Designing a minibinder for a phosphate-binding protein

This site poses a mixed chemical problem. Its exposed hydrophobic and aromatic side chains lie among positively charged arginines, so a binder has to cover oily surface while leaving the charges either solvated or paired. The target is a phosphate ABC transporter substrate-binding protein from Pseudomonadota, possibly just one domain of it.

Target sequence: MLAAIALAVHALHFTVASAPIYVVVSAQSPLQSVNQNELVAIYTGRTRAFPDGSAATPLDQKRDGPARAEFYQLLTGMDIARINSYWARLHFTGQVRPPQTAEDDTAMLQRLRNDPSAIGYITRPPQDSSVRVVMHLP

Starting minibinder, 93 residues: SEEGKKIFEELEKIEKKKFRKFFKKLMEKLEEKGALTPENKRTLARIARAYLEFNDEEFQEAKKEIDIKPEDGKLKLKVNGKEYSFDIEDLRQ

The two are predicted to dock like this:
């Protein structure tokens, strides 16, 4: 009797939806919005420029953190191991360097506020107007 | 993100194409230096194959067999105990 009840309970699985990722620039940046194609090109090293031709400097969350893995999964559909392998190959030939990292949302926002060329992402909506959200993921 | 996946996969095709051009030029420059010994060819072929097959585990292992570093606009390659130097821009065109 008790064993049959315990077996029935084990069949349940729960899936938790991912939280949104907010792609941000400095409020000093002229960039108002970005689409997914443009963001992929910037974060894979395909381009070093925003669509208006101004310099684009991508920033990552910390390498082994969940925010970075979620960002690239939402952006490219690739797991973080595939992304890390891609950057290792590009770095090997001296083509481009991987994005520099920030420790967390607070550090990311600190890096962004004074650099109109920088683009980054955070896991919570920004609390002031020192940065501008240019895209959401999803 | 079906669109993002498609874009990333297209970029990887471009990456492979650029690597083939890079590797061809590297092999030409090594030949000009008299450095394409059978041993060097085997070492370099291993890492090129791992690169082109996107085999991360083998690529990391193959990187242990050579040392390659960009420094001051140069690419320094150490393979089988010898070091060679090339202008990076000559290898990326």
């Amino acid at each position: 009797m008790l064993a049959a009840i315990a077996l029935a309970v084990h069949a349940l699985h729960f899936t938790v939806a991912s939280a949104p990722i907010y792609v941000v620039v400095s409020a000093q940046s002229p960039l108002q919005s970005v689409n997914q194609n443009e963001l992929v090109a910037i974060y894979t090293g395909r381009t070093r420029a925003f669509p208006d031709g101004s310099a684009a400097t991508p920033l990552d969350q910390k390498r082994d953190g969940p925010a970075r893995a979620e960002f690239y999964q939402l952006l490219t559909g690739m797991d973080i191991a595939r992304i890390n392998s891609y950057w290792a190959r590009l770095h090997f030939t001296g083509q481009v360097r991987p994005p520099q990292t920030a420790e967390d949302d607070t550090a990311m926002l600190q890096r962004l506020r004074n650099d109109p060329s920088a683009i980054g992402y955070i896991t919570r909506p920004p609390q002031d107007s020192s940065v501008r959200v240019v895209m959401h993921l999803p | 993100s079906e669109e993002g996946k498609k874009i990333f996969e297209e970029l990887e095709k471009i990456e492979k194409k650029k690597f083939r051009k890079f590797f061809k030029k590297l092999m030409e420059k090594l030949e000009e230096k008299g450095a394409l010994t059978p041993e060097n060819k085997r070492t370099l072929a291993r890492i090129a194959r791992a690169y082109l097959e996107f085999n991360d585990e083998e690529f990391q292992e193959a990187k242990k067999e050579i040392d390659i570093k960009p420094e001051d606009g140069k690419l320094k390659l150490k393979v089988n105990g010898k070091e060679y130097s090339f202008d990076i821009e000559d290898l990326r065109q």

Nothing here was measured: all structures and binding effects are computational predictions. Each mutant is built on the best design so far and compared with it. Replacements always refer to the binder.

1. What does I7T do in the first helix? Predicted affinity increases, and the replacement is kept. Isoleucine rests against the target's N37 and V40, while threonine keeps the V40 contact and hydrogen-bonds to N37. Having both a methyl and a hydroxyl group probably suits this half-polar spot.

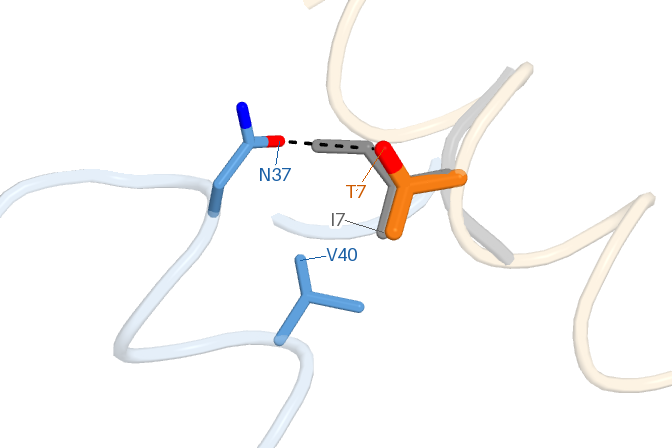
I7T beside target N37 and V40, with the old side chain in gray, the new one in orange and target residues in blue. Throughout, dashed lines are the polar contacts of just the one model drawn; the text counts only contacts that most of the models share.

2. How does F8L+K18S fare in the same helix? Predicted affinity is much lower. The binder's F8 nestles among target T44, T76, M78, I83 and Y86, whereas leucine reaches only M78 and R82, and the binder shifts position. Serine 18 gains a hydrogen bond to target T93. Losing the ring is the likely cause, though neither replacement is tested alone.

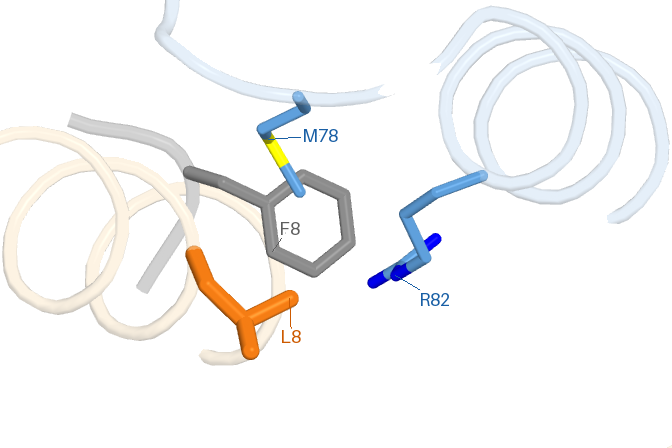
F8L near target M78 and R82, with the old binder laid onto the new pose.

3. What about F19L+Y51E, in the first and second helices? Predicted affinity decreases sharply. Both original rings lie against target R89 and F92, and their replacements hardly reach the target. The salt bridge from binder E15 to R89 also disappears. Uncovering this patch from two sides may explain the drop.

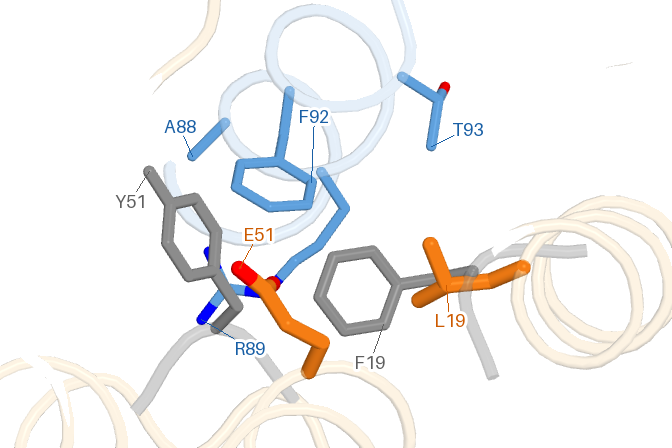
F19L+Y51E with target A88, R89, F92 and T93.

4. Does G4Y+K5L make a difference near the binder's N-terminus? It gives much lower predicted affinity. Glycine 4 only grazes the target, while tyrosine hydrogen-bonds to target Q36, and position 5 meets target M78 either way. Elsewhere, binder E3 loses its hydrogen bond to N37, and binder E9 leaves M78. The bulky ring may disturb how the helix sits.

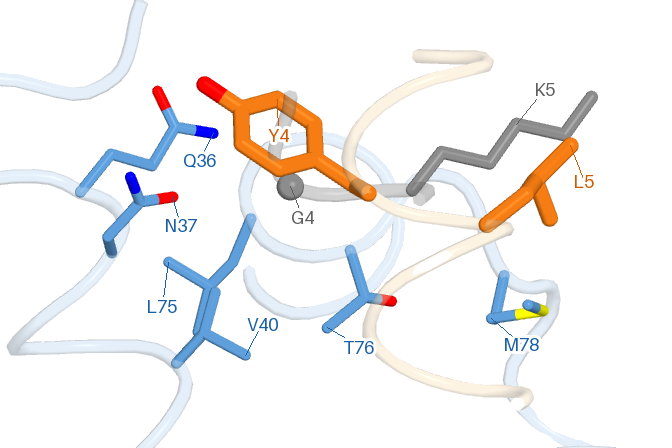
G4Y+K5L with target Q36, N37, V40, L75, T76 and M78.

5. What happens with E15V, midway along the first helix? Predicted affinity is lower. Valine preserves glutamate's contacts with target Y86 and L90 but loses the salt bridge to R89, as does the binder's nearby E12. A short, branched, nonpolar side chain seems a poor fit at this charged edge.

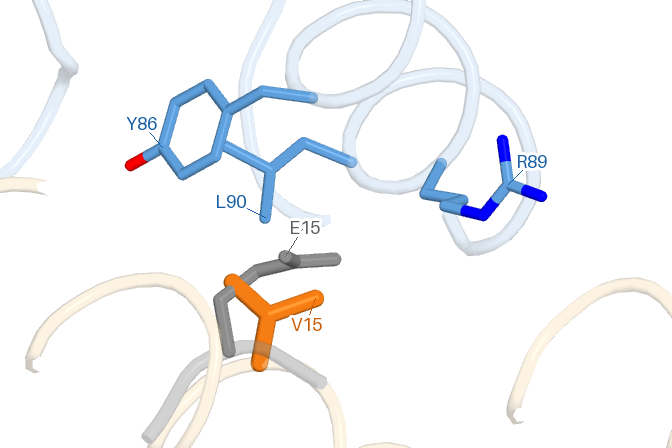
E15V with target Y86, R89 and L90.

6. How does the loop after the second helix respond to F54G? Predicted affinity is about the same, so phenylalanine stays. Its ring touches target N84 and S85, whereas glycine merely brushes S85. Those ring contacts apparently contribute little overall.

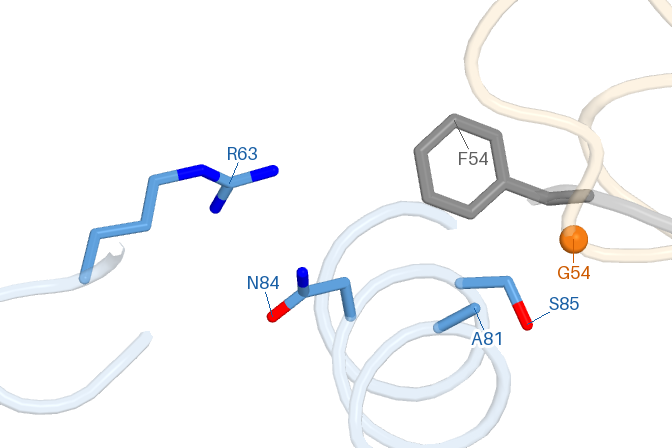
F54G with target R63, A81, N84 and S85.

7. What comes of E15V+L52K? The result is a large decrease in predicted affinity. Valine again gives up the salt bridge to target R89. In the second helix, L52 only skims target S85 and R89, and lysine finds no lasting partner. Positive charge near R89 could be unfavorable, but the contacts do not clearly explain the extra loss.

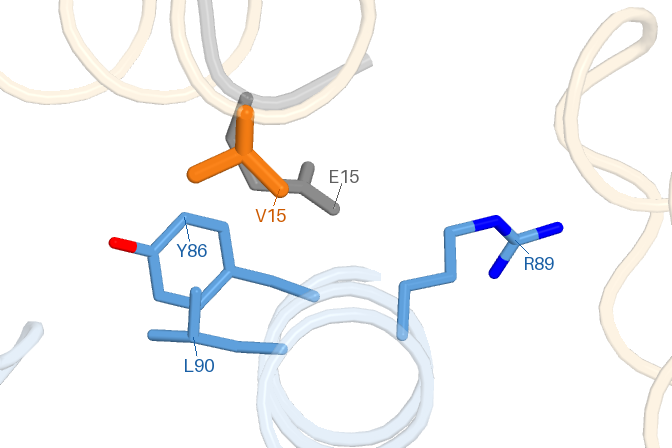
E15V, one of the paired replacements, with target Y86, R89 and L90.

8. And L52D+F54N? Predicted affinity decreases. Aspartate 52 makes no steady contact, while asparagine 54 trades the ring's packing for hydrogen bonds with target S85 and R89. Meanwhile, binder E15 loses its salt bridge to R89, and binder Y51 its backbone hydrogen bond to S85. The new bonds may not repay those losses.

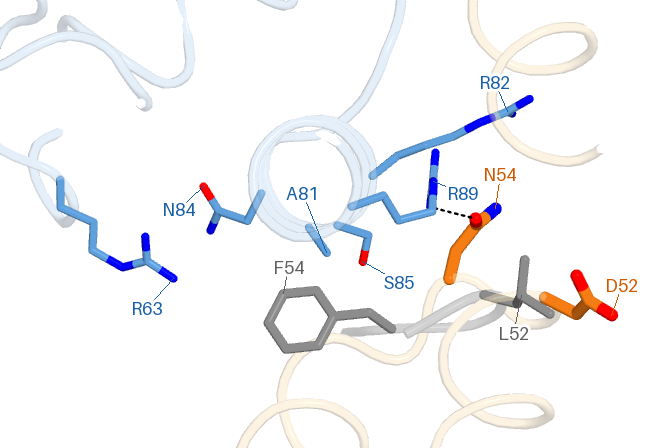
L52D+F54N with target residues including N84, S85 and R89.

9. What does S1L do at the tip of the chain? It lowers predicted affinity. Serine scarcely engages the target, and leucine settles against target L74 and G77. Farther along, however, binder E15 loses its salt bridge to R89, suggesting that a gain at the tip can unsettle the rest of the helix.

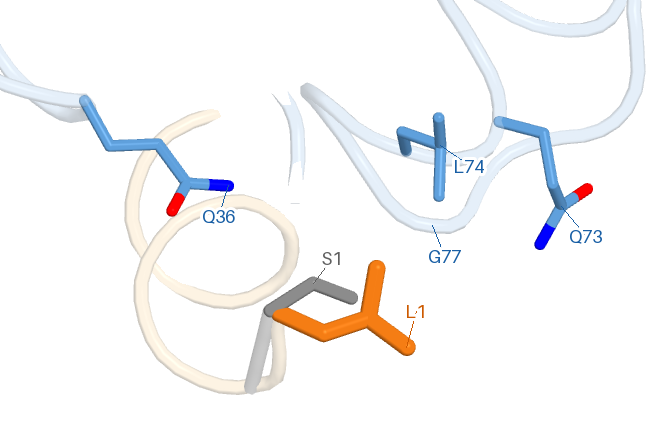
S1L with target Q36, Q73, L74 and G77.

10. How does F23I fare, late in the first helix? Predicted affinity is higher, making this the best design so far. Both side chains touch target F92, but now binder I66 also reaches F92, and binder I68 meets target H91. The smaller residue may let its neighbors close in.

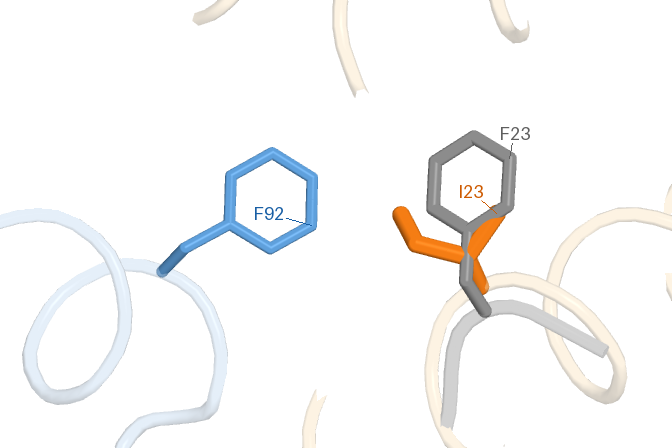
F23I beside target F92.

11. What is the effect of F54D in the loop? Predicted affinity is far lower. Aspartate exchanges the ring's contacts with target A81, N84 and S85 for contact with R82 and a salt bridge to R89. The newly gained contacts of binder I66 and I68 vanish, along with the backbone hydrogen bond from binder Y51 to S85. The charge pair appears to come at the expense of the surrounding fit.

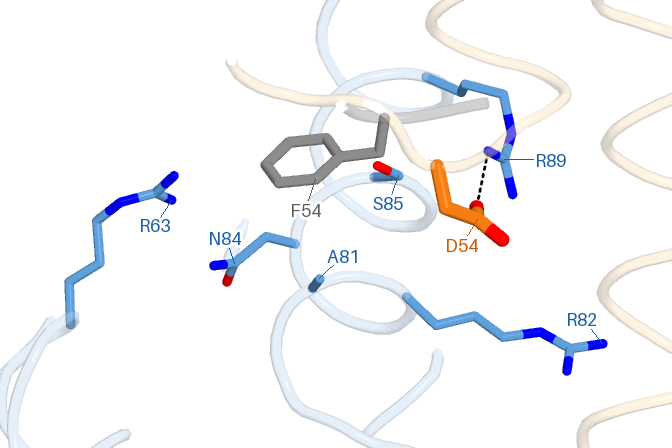
F54D with target R63, A81, R82, N84, S85 and R89.

12. What about Y51G+F54D? Predicted affinity increases, and both replacements are carried forward. Glycine gives up tyrosine's packing against target A88, R89 and F92 but retains a backbone hydrogen bond to R89. Aspartate 54 pairs with R89 and makes a backbone hydrogen bond to S85, while binder F59 and K63 gain contact with F92. Only Y51G separates this mutant from the previous one, so removing the ring plausibly gives the aspartate-bearing loop room to settle.

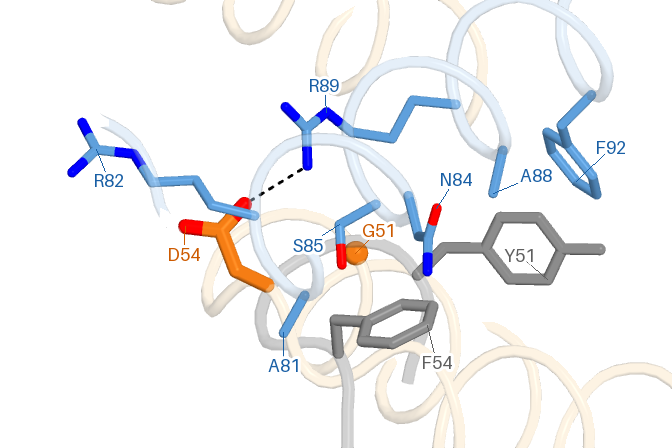
Y51G+F54D with target residues including S85, A88, R89 and F92.

13. How does the first helix take G4A+E12T? Predicted affinity is lower. Alanine, like glycine, makes only glancing contact. Glutamate 12 forms salt bridges with target R82 and R89, which the short, neutral threonine cannot do. That loss is a likely cause, although binder S1 and E3 also lose hydrogen bonds and alanine may contribute.

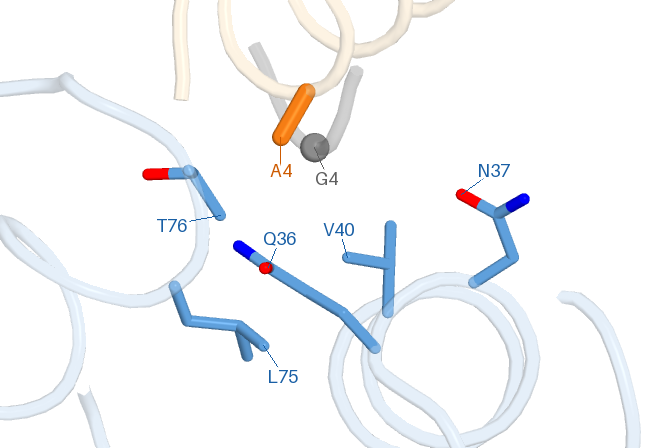
G4A with target Q36, N37, V40, L75 and T76.

14. What follows from L11I+D56L, in the first and third helices? This mutant has higher predicted affinity, and both replacements are kept. Position 11 stays against target R46 and swaps T44 for Y86. Position 56 trades a salt bridge with target R63 for contact with N84. A better shape match at either spot could be responsible.

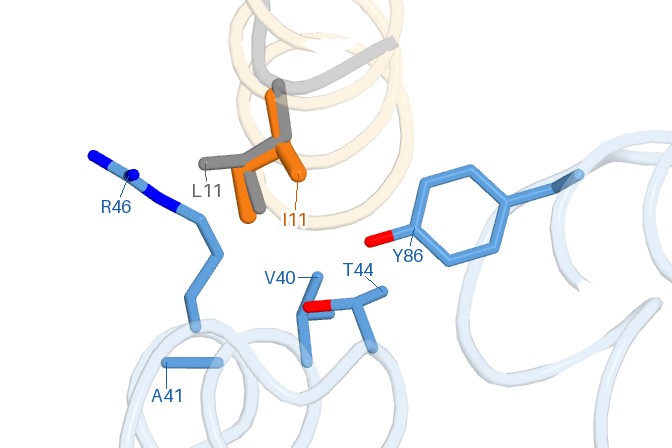
L11I with target V40, A41, T44, R46 and Y86.

15. Does E3N+R92T, at opposite ends of the binder, change anything? Predicted affinity holds roughly steady, and the pair is not adopted. Glutamate 3 leans on target N37 and arginine 92 on target Q95, and both contacts fade with the shorter side chains. These peripheral contacts seem to matter little.

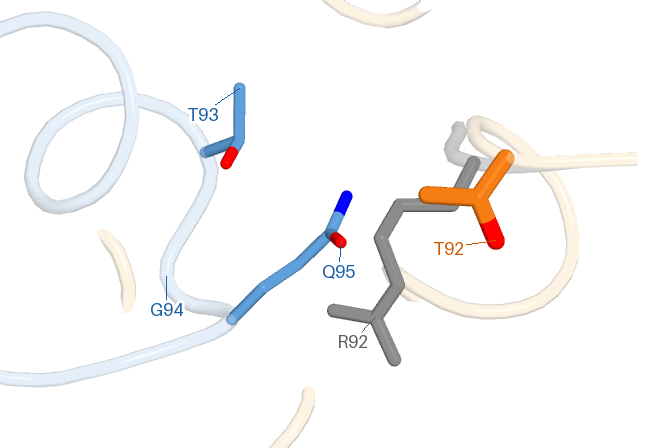
R92T with target T93, G94 and Q95.

16. What does E15R+K63Q do? It leaves predicted affinity essentially unchanged and is not carried forward. Arginine 15 loses the salt bridge to target R89 but still lies against Y86 and L90, and it hydrogen-bonds to Y86 and the backbone of target G45. In the third helix, position 63 touches target F92 either way. The new hydrogen bonds may provide compensation that valine could not.

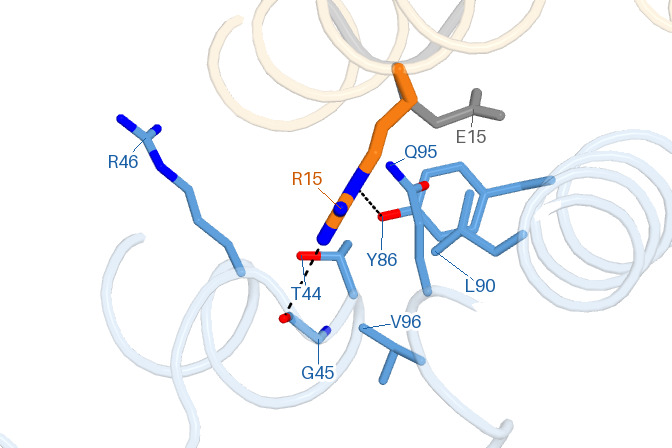
E15R with target residues including G45, R46, Y86 and L90.

The best design overall is mutant 14, which carries I7T+L11I+F23I+Y51G+F54D+D56L. Its predicted affinity is much higher than that of the starting design, and its interface is modelled with confidence.

Final sequence: SEEGKKTFEEIEKIEKKKFRKFIKKLMEKLEEKGALTPENKRTLARIARAGLEDNLEEFQEAKKEIDIKPEDGKLKLKVNGKEYSFDIEDLRQ

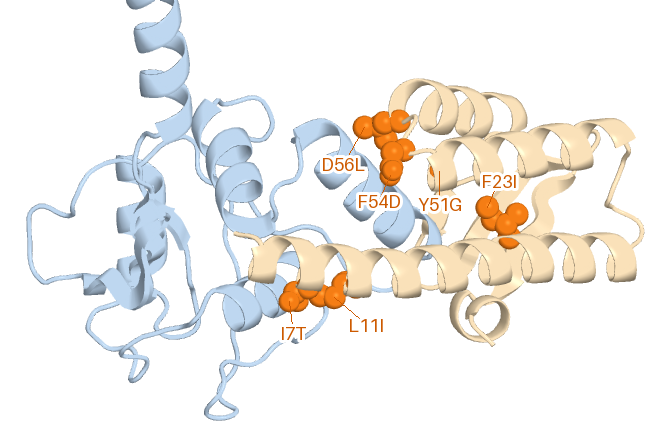
The whole final complex, with the target in pale blue, the binder in pale orange and side chains that differ from the start as orange spheres.

So what does this target want? Along the binder's first helix, the predictions favor a small hydrogen-bonding residue at 7, beside target N37, and an aromatic ring at 8, in the patch around target M78, I83 and Y86. They also favor an aliphatic residue at 11 and glutamate at 12, between target R82 and R89. Position 15 appears to need a long side chain that covers target Y86 and L90 and ends in a polar group.

Around target F92, the preferred design gathers a hydrophobic cluster that includes binder F19, F22, I23, I47, F59 and I68. Beside target S85 and R89, the predictions favor glycine 51 and aspartate 54 together, with leucine 56 against target N84 in the best design.

The predictions argue against aspartate 54 while tyrosine 51 remains, valine at 15 and leucine at 1. Enlarging glycine 4, shrinking the side chains at 8, 12 or 19, and placing a charge at 52 also look unfavorable, though that evidence comes only from paired replacements. Above all, a new hydrogen bond or salt bridge should be weighed against the contacts it displaces.